# Mutating a minibinder against an ArnR1-like winged helix protein

The target was an ArnR1-like winged helix-turn-helix domain-containing protein from an unclassified Methanothrix, possibly just one domain of it.

Target sequence: MVSNRYTKKIYVHILDACSNGAGKTQIVYECNLNFRAFESHMDNLIRAGLIRVETVDCRSHYFTTDKGREVLSRLNALIEMLSL

Starting binder, 94 residues: RRRRRRRRLSRREILRTIRYYIEKFLRQGKSLDSQFKIAEQKAKFVKKHKDYISEEEAEEVADEVAKQESGKDESVDLLFLVFYLILAVVFDND

In silico complex, binder last:
């Protein structure tokens, strides 16, 4: 598998995209994901408690939780530390 | 400040230490503060020794632990998310 910096940071991108709520199509488009990658990444984030799902008019909306916002902040700090 | 008595760790010693940090995260990572402190220690260690191991070798260590611990709780899922991110950043910054 080709290692890709964007792919490995995808969780940071998803958490940011969902900060004010985002639908599946919006996330897929903004994060340049395919369907399988979306399902896998969202499952990981939901299981870790960083994203919650709300159904509105038979459509799923994904929201970054309070824990998710704290984790996002700490992940960005960690990335900056490692970039030195 | 004091000179290091030890020289370079072997590849096996590096991988064992990575496993130690993963297991420490699981045992002692009861809050986000403690989890990210352990993550920082691991990240610095991996960055210091990245030239002596491959990204794939480090991922295999994490995969072995994940296989044993998968699905237990949110802390386990967070651990692997953070660990794989560390590897991506460290090895992408070559």
């Amino acid at each position: 598998m080709v290692s890709n910096r964007y792919t490995k940071k995808i969780y940071v991108h998803i958490l940011d995209a969902c900060s004010n709520g985002a639908g599946k199509t919006q996330i897929v488009y903004e994060c340049n994901l395919n369907f399988r990658a979306f399902e896998s990444h969202m499952d990981n984030l939901i299981r870790a408690g960083l994203i919650r799902v709300e159904t509105v008019d038979c459509r799923s909306h994904y929201f970054t939780t309070d824990k998710g916002r704290e984790v996002l902040s700490r992940l960005n700090a960690l990335i900056e530390m490692l970039s030195l | 400040r004091r000179r290091r008595r030890r020289r370079r760790l072997s590849r096996r010693e590096i991988l064992r230490t990575i496993r130690y940090y993963i297991e420490k995260f699981l045992r002692q990572g009861k809050s986000l503060d403690s989890q990210f402190k352990i993550a920082e220690q691991k990240a610095k260690f991996v960055k210091k020794h990245k030239d002596y191991i491959s990204e794939e070798e480090a991922e295999e260590v994490a995969d072995e632990v994940a296989k044993q611990e998968s699905g237990k709780d949110e802390s386990v899922d967070l651990l692997f998310l953070v660990f794989y991110l560390i590897l991506a950043v460290v090895f992408d910054n070559d």

The site was mostly helical, with a hydrophobic patch formed by the target's Val71, Leu75, Leu78, Ile79, Met81 and Leu82. It also included Tyr11, Ala48 and the basic residues Lys8, Lys9, Arg47, Lys67 and Arg74. The binder engaged it mainly through helices 2 and 4.

All structures and outcomes were computed, not measured, with each effect inferred by comparing predicted interfaces. Each mutant was built from the current lead and compared with it.

## 1. E40V and E59A

The binder's Glu40, in helix 2, lay against target Met81, while Glu59, in helix 3, had no stable partner on the target. In the model, the pair rendered the binder less sticky, and both were dropped.

Val40 still met Met81, and Ala59 stayed uninvolved. Elsewhere, binder Asp92 reached target Lys8, and binder Leu85 lost target Ile79. Valine suits helices less well than glutamate, which may have mattered, but neither mutation was isolated.

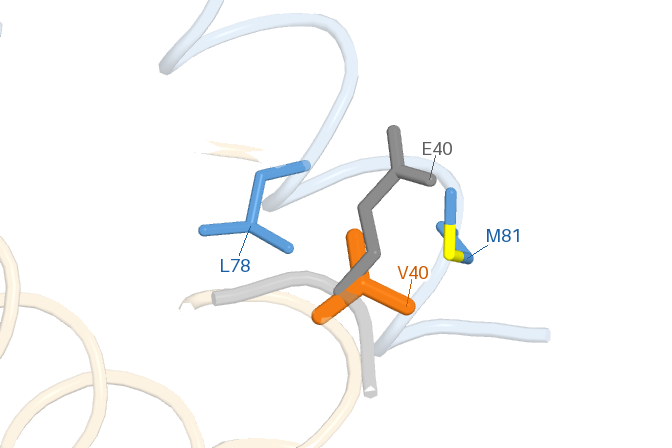
E40V near target Leu78 and Met81, with the old side chain gray, the new one orange and target residues blue. These views use one predicted model apiece and draw its polar contacts as dashes; the text goes by what most predictions agree on, which may be fewer bonds.

## 2. L85T

Leu85, in the binder's helix 4, touched target Lys9, Leu75 and Ile79. There was reason to expect stronger binding with threonine, and this mutant became the current lead.

Thr85 kept only Leu75, which binder Val82 now reached too. The smaller side chain may have let helix 4 settle more closely against the target.

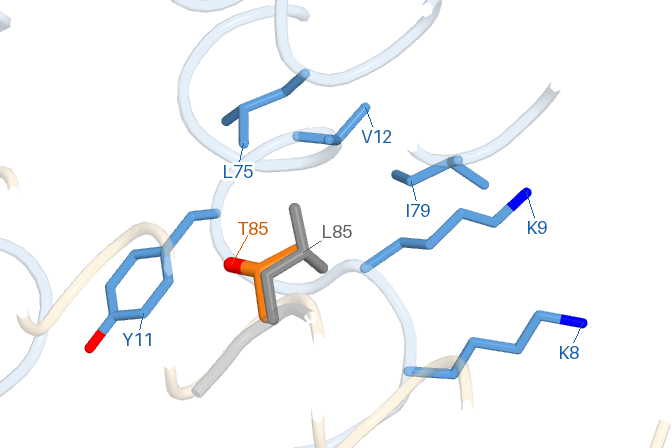
L85T with target Lys8, Lys9, Tyr11, Val12, Leu75 and Ile79.

## 3. D63Y and L81I

The binder's Asp63, in helix 3, made no consistent target contact, and Leu81, in helix 4, rested on target Tyr11 and Leu45. Taken together, the mutations appeared to favor predicted binding, and both were carried forward.

Tyr63 remained outside the interface, whereas Ile81 added target Asn44 and Leu50. Binder Leu32 also met target Lys67, and binder Tyr84 met target Tyr11. Isoleucine's branched shape plausibly fitted this largely hydrophobic recess better, although a contribution from D63Y could not be excluded.

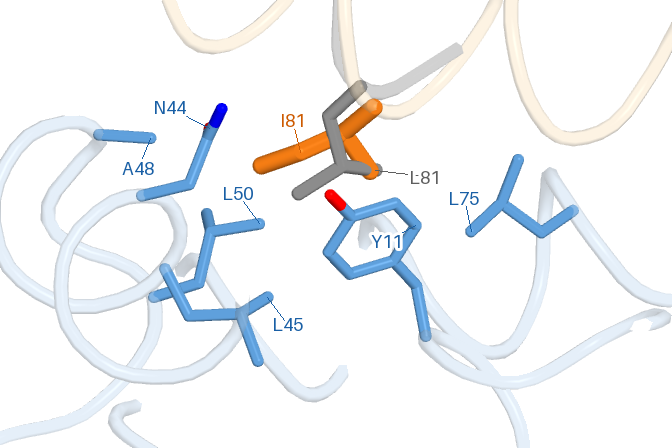
L81I among target Tyr11, Asn44, Leu45, Ala48, Leu50 and Leu75.

## 4. E74A

Glu74, in the binder's helix 4, leaned on target Ala48 and formed a salt bridge with target Lys67. Alanine left the modelled binder about as sticky as before and was not kept.

Ala74 retained Ala48 but lost the salt bridge. That charge pair seemed to be worth little, as is common where water competes for the charges.

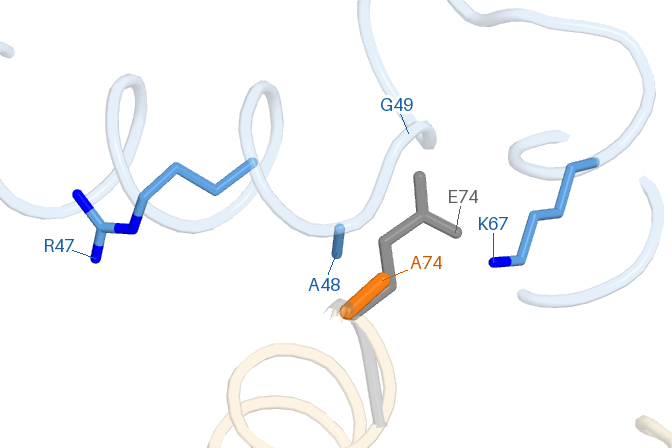
E74A beside target Arg47, Ala48, Gly49 and Lys67.

## 5. A39F, E74D and A88F

The binder's Ala39, in helix 2, grazed target Leu78. In helix 4, Ala88 grazed target Lys8, and Glu74 held Ala48 and Lys67. Binding was expected to be weaker with these mutations, so the current lead stood.

Phe88 lay against Lys8, but neither Phe39 nor Asp74 found a steady partner, and binder Phe36 lost target Leu75. Since the salt bridge had seemed dispensable, a bulky ring disturbing the fit was a plausible cause, though not an isolated one.

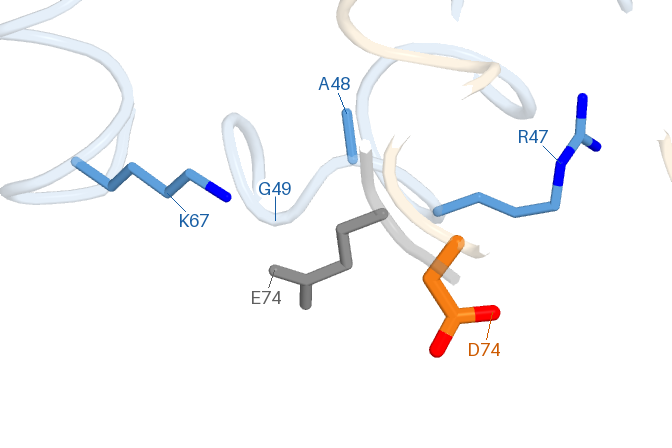
E74D with target Arg47, Ala48, Gly49 and Lys67.

## 6. V90L

Val90, in the binder's helix 4, touched target Leu82. Taken on its own, V90L appeared neutral for predicted binding and was set aside.

Leu90 met the same residue, so the extra carbon apparently found no further hydrophobic surface to cover.

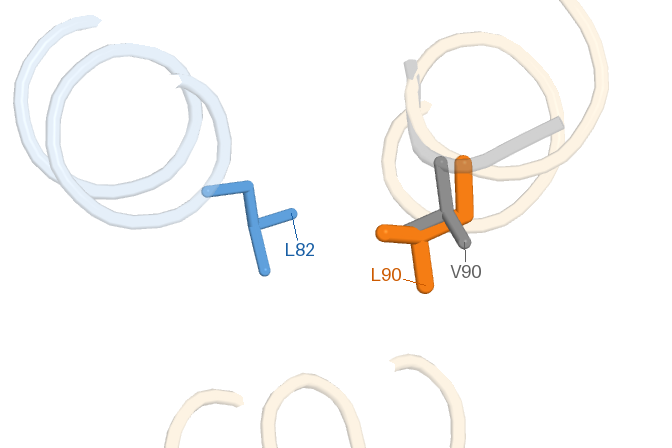
V90L next to target Leu82.

## 7. E74L

The binder's Glu74, in contact with target Ala48 and Lys67, was changed to leucine. The modelled binder became neither more nor less sticky, and glutamate stayed.

Leu74 only brushed target Arg47, Ala48 and Lys67. Together with the alanine result, this suggested a peripheral position that rewarded neither negative charge nor hydrophobic bulk.

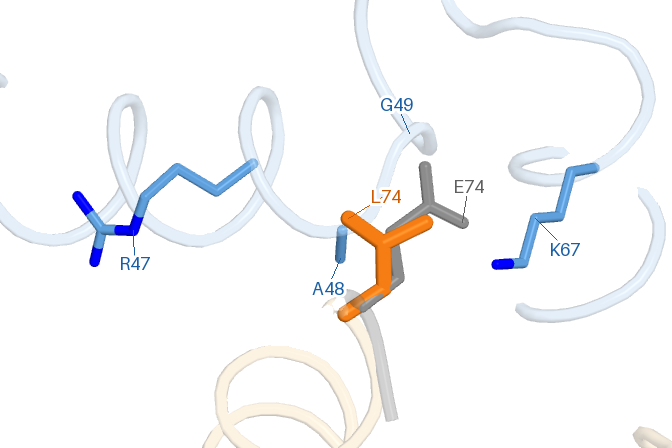
E74L alongside target Arg47, Ala48, Gly49 and Lys67.

## 8. A43L, E74W and V82K

In the binder, Ala43 of helix 2 touched target Leu82, Glu74 met Ala48 and Lys67, and Val82 of helix 4 touched Leu75. There was reason to expect much weaker binding, and the mutant was discarded.

The complex could not be modelled reliably, leaving no new contacts to read. Lys82 may have forced a charge into the hydrophobic patch, and Leu43 or Trp74 may have been too large, but these effects could not be separated.

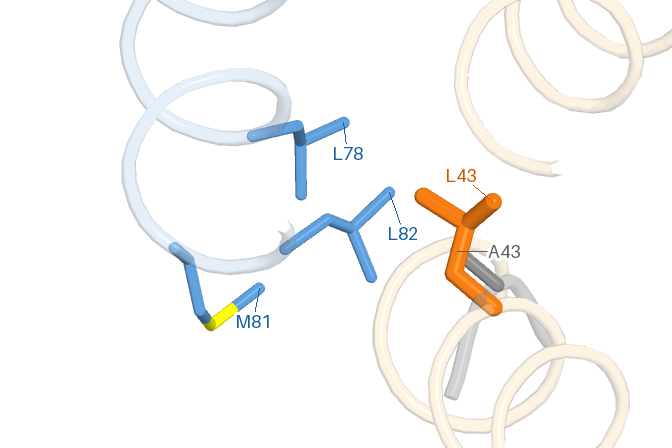
A43L near target Leu78, Met81 and Leu82.

## 9. A43S

The binder's Ala43, against target Leu82, was replaced with serine. By itself, this appeared to make little difference to predicted binding, and it was not adopted.

Ser43 preserved the contact. A hydroxyl was apparently tolerable on a side chain that remained small.

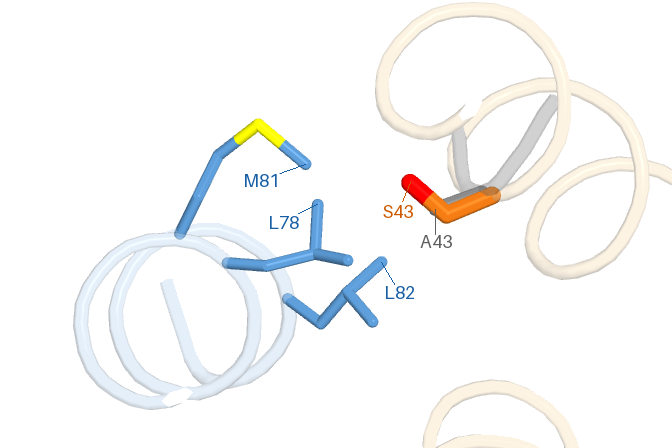
A43S with target Leu78, Met81 and Leu82.

## 10. E40D, E59R and I81T

The binder's Glu40 touched target Met81, Glu59 lacked a steady partner, and Ile81 nestled among target Tyr11, Asn44, Leu45 and Leu50. These mutations rendered the binder far less sticky in the prediction, and none was retained.

No trustworthy binding arrangement emerged. Smaller, polar threonine probably filled the recess at position 81 poorly. However, positions 40 and 59 had also changed in the first mutant, which lost ground too, so they remained suspects.

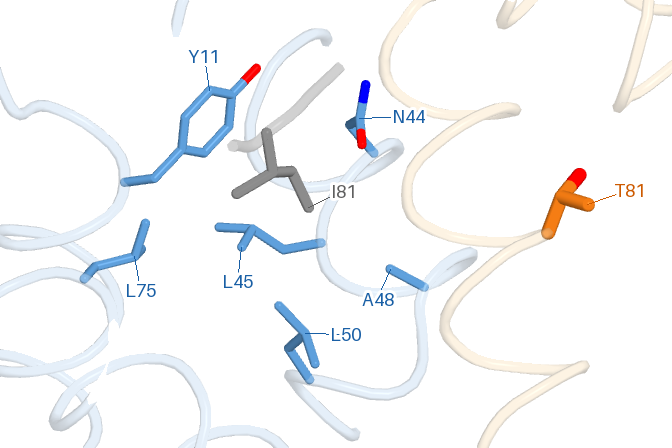
I81T laid onto the earlier design's pose, among target Tyr11, Asn44, Leu45, Ala48, Leu50 and Leu75.

## 11. A43G, D77N and Y84E

The binder's Ala43 touched target Leu82. In helix 4, Asp77 lay against target Arg47 and Ala48, forming a salt bridge with the arginine, and Tyr84 rested on target Tyr11. Stronger binding was expected from this combination, which became the current lead.

Asn77 gave up the salt bridge, kept both neighbors and added packing and a hydrogen bond with target Asn44. Glu84 still met Tyr11, while Gly43 only skimmed Leu82. That target leucine also gained binder Ile86 and lost binder Val90. The helices may have seated slightly differently, but no single mutation could be credited.

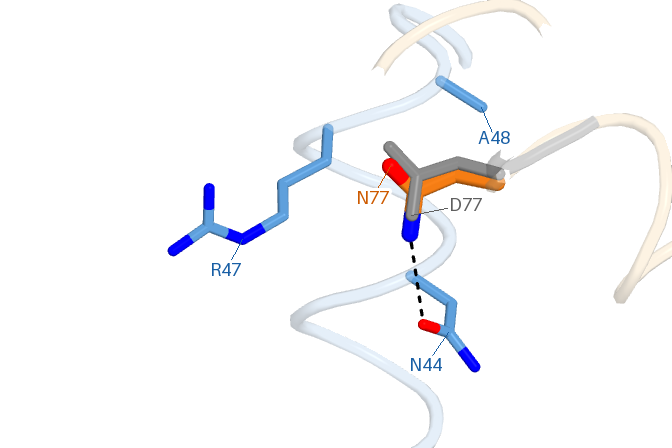
D77N beside target Asn44, Arg47 and Ala48.

## 12. R4E, I14T and F80K

The binder's Arg4, in a loop, and Ile14, in helix 1, had no regular target contacts, and Phe80, in helix 4, grazed target Tyr11. As a group, the mutations appeared neutral for predicted binding and were left behind.

Glu4 and Thr14 stayed uninvolved, and Lys80 merely brushed target Tyr11 and Asn44. All were probably too peripheral to matter much.

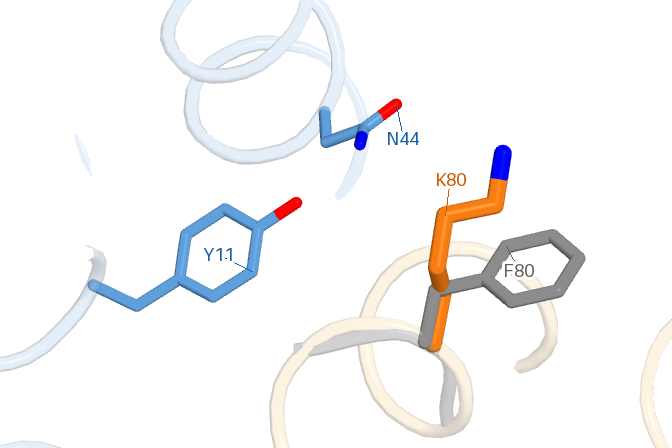
F80K near target Tyr11 and Asn44.

## 13. D33H

Asp33, in the binder's helix 2, formed a salt bridge with target Arg74. Histidine left predicted stickiness essentially unchanged, and aspartate was retained.

His33 made only glancing contact with Arg74. Like the bridge to target Lys67, this one seemed to contribute little.

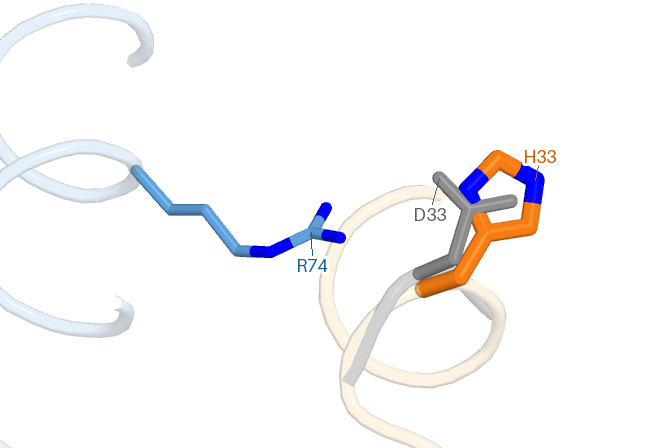
D33H opposite target Arg74.

## 14. K44L

Lys44, in the binder's helix 2, lay against target Met81. There was reason to expect neither stronger nor weaker binding with leucine, so the current lead was unchanged.

Leu44 kept Met81 and added target Leu82, to no evident benefit. Lysine's own hydrocarbon stem may already have covered this edge of the patch adequately.

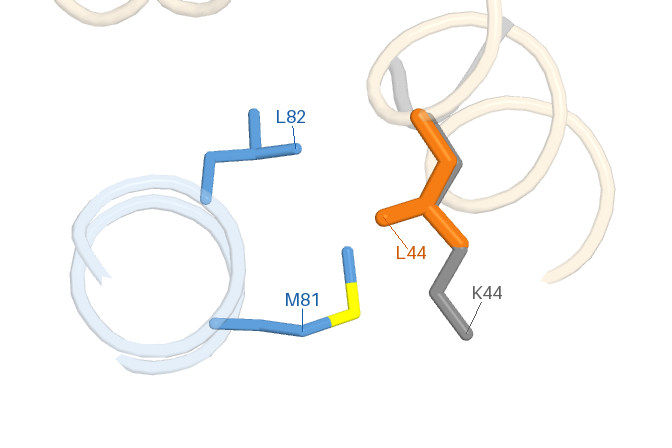
K44L with target Met81 and Leu82.

## 15. K37R, S70G and D94Q

The binder's Lys37, in helix 2, and its loop residues Ser70 and Asp94 all lacked persistent target contacts. Taken together, the mutations appeared neither to favor nor to disfavor predicted binding, and they were not kept.

The replacements found no partners either, which likely explained the result. Binder Val89 lost target Lys9 without apparent cost.

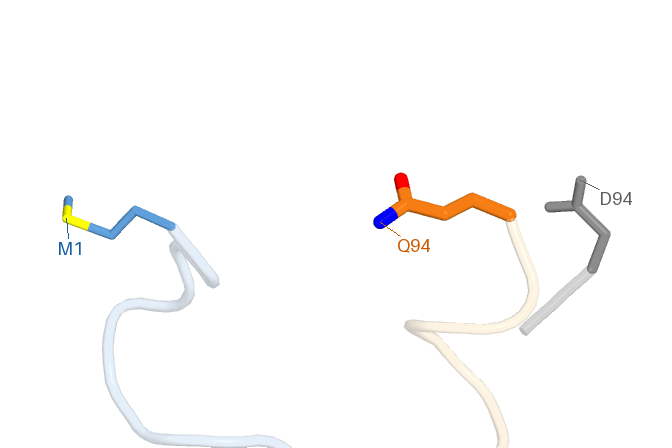
D94Q with target Met1.

## 16. N77G

The binder's Asn77 hydrogen-bonded to target Asn44 and also lay against Arg47 and Ala48. Glycine left the modelled binder roughly as sticky, and asparagine stayed.

Gly77 only skimmed those residues, and binder Val89 again lost target Lys9. The hydrogen bond was therefore unlikely to explain the gain in mutant 11. Removing aspartate, or the accompanying A43G and Y84E, may have mattered more.

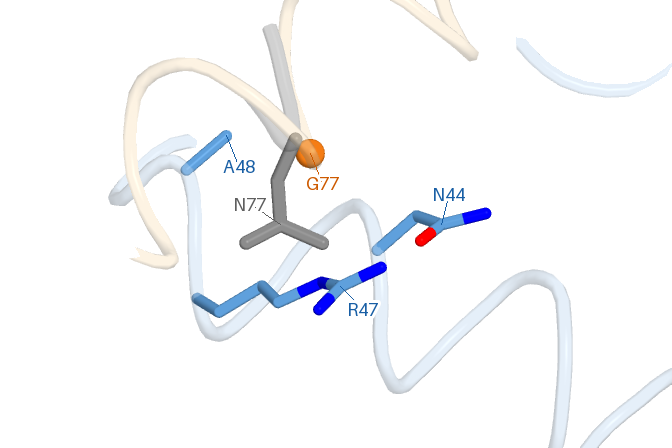
N77G beside target Asn44, Arg47 and Ala48.

## The resulting design

Mutant 11 was the best overall, carrying A43G, D63Y, D77N, L81I, Y84E and L85T. Its interface was confidently modelled, and its predicted binding was far better than that of the starting design.

Final sequence: RRRRRRRRLSRREILRTIRYYIEKFLRQGKSLDSQFKIAEQKGKFVKKHKDYISEEEAEEVAYEVAKQESGKDESVNLLFIVFETILAVVFDND

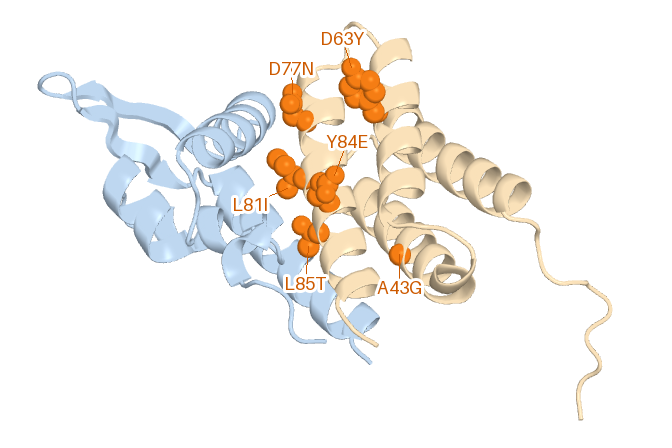
The whole final complex, with the target pale blue, the binder pale orange and side chains that differ from the start as orange spheres.

## What this target wants

The predictions favored a close, largely hydrophobic fit. On binder helix 2, Leu32 and Phe36 covered the target from Lys67 to Leu78. On helix 4, Leu78, Ile86 and Val89 met target Val71, Leu78, Ile79 and Leu82. These binder residues were never varied, so only their contacts argued for keeping them nonpolar.

The best-supported choice was threonine over leucine at binder position 85, facing target Leu75. The predictions also leaned toward isoleucine at 81, in the recess by target Tyr11, Leu45 and Leu50, and a small residue at 43, opposite target Leu82. Asparagine or glycine served at 77, and glutamate suited 84 as part of a combination.

The salt bridges from binder positions 33 and 74 were individually dispensable, and leucine at 44, 74 or 90 brought no predicted gain. The changes to avoid, each implicated only in combination, were bulk at 39 or 43, a charge at 82, a small polar residue at 81, and replacing the glutamates at 40 and 59.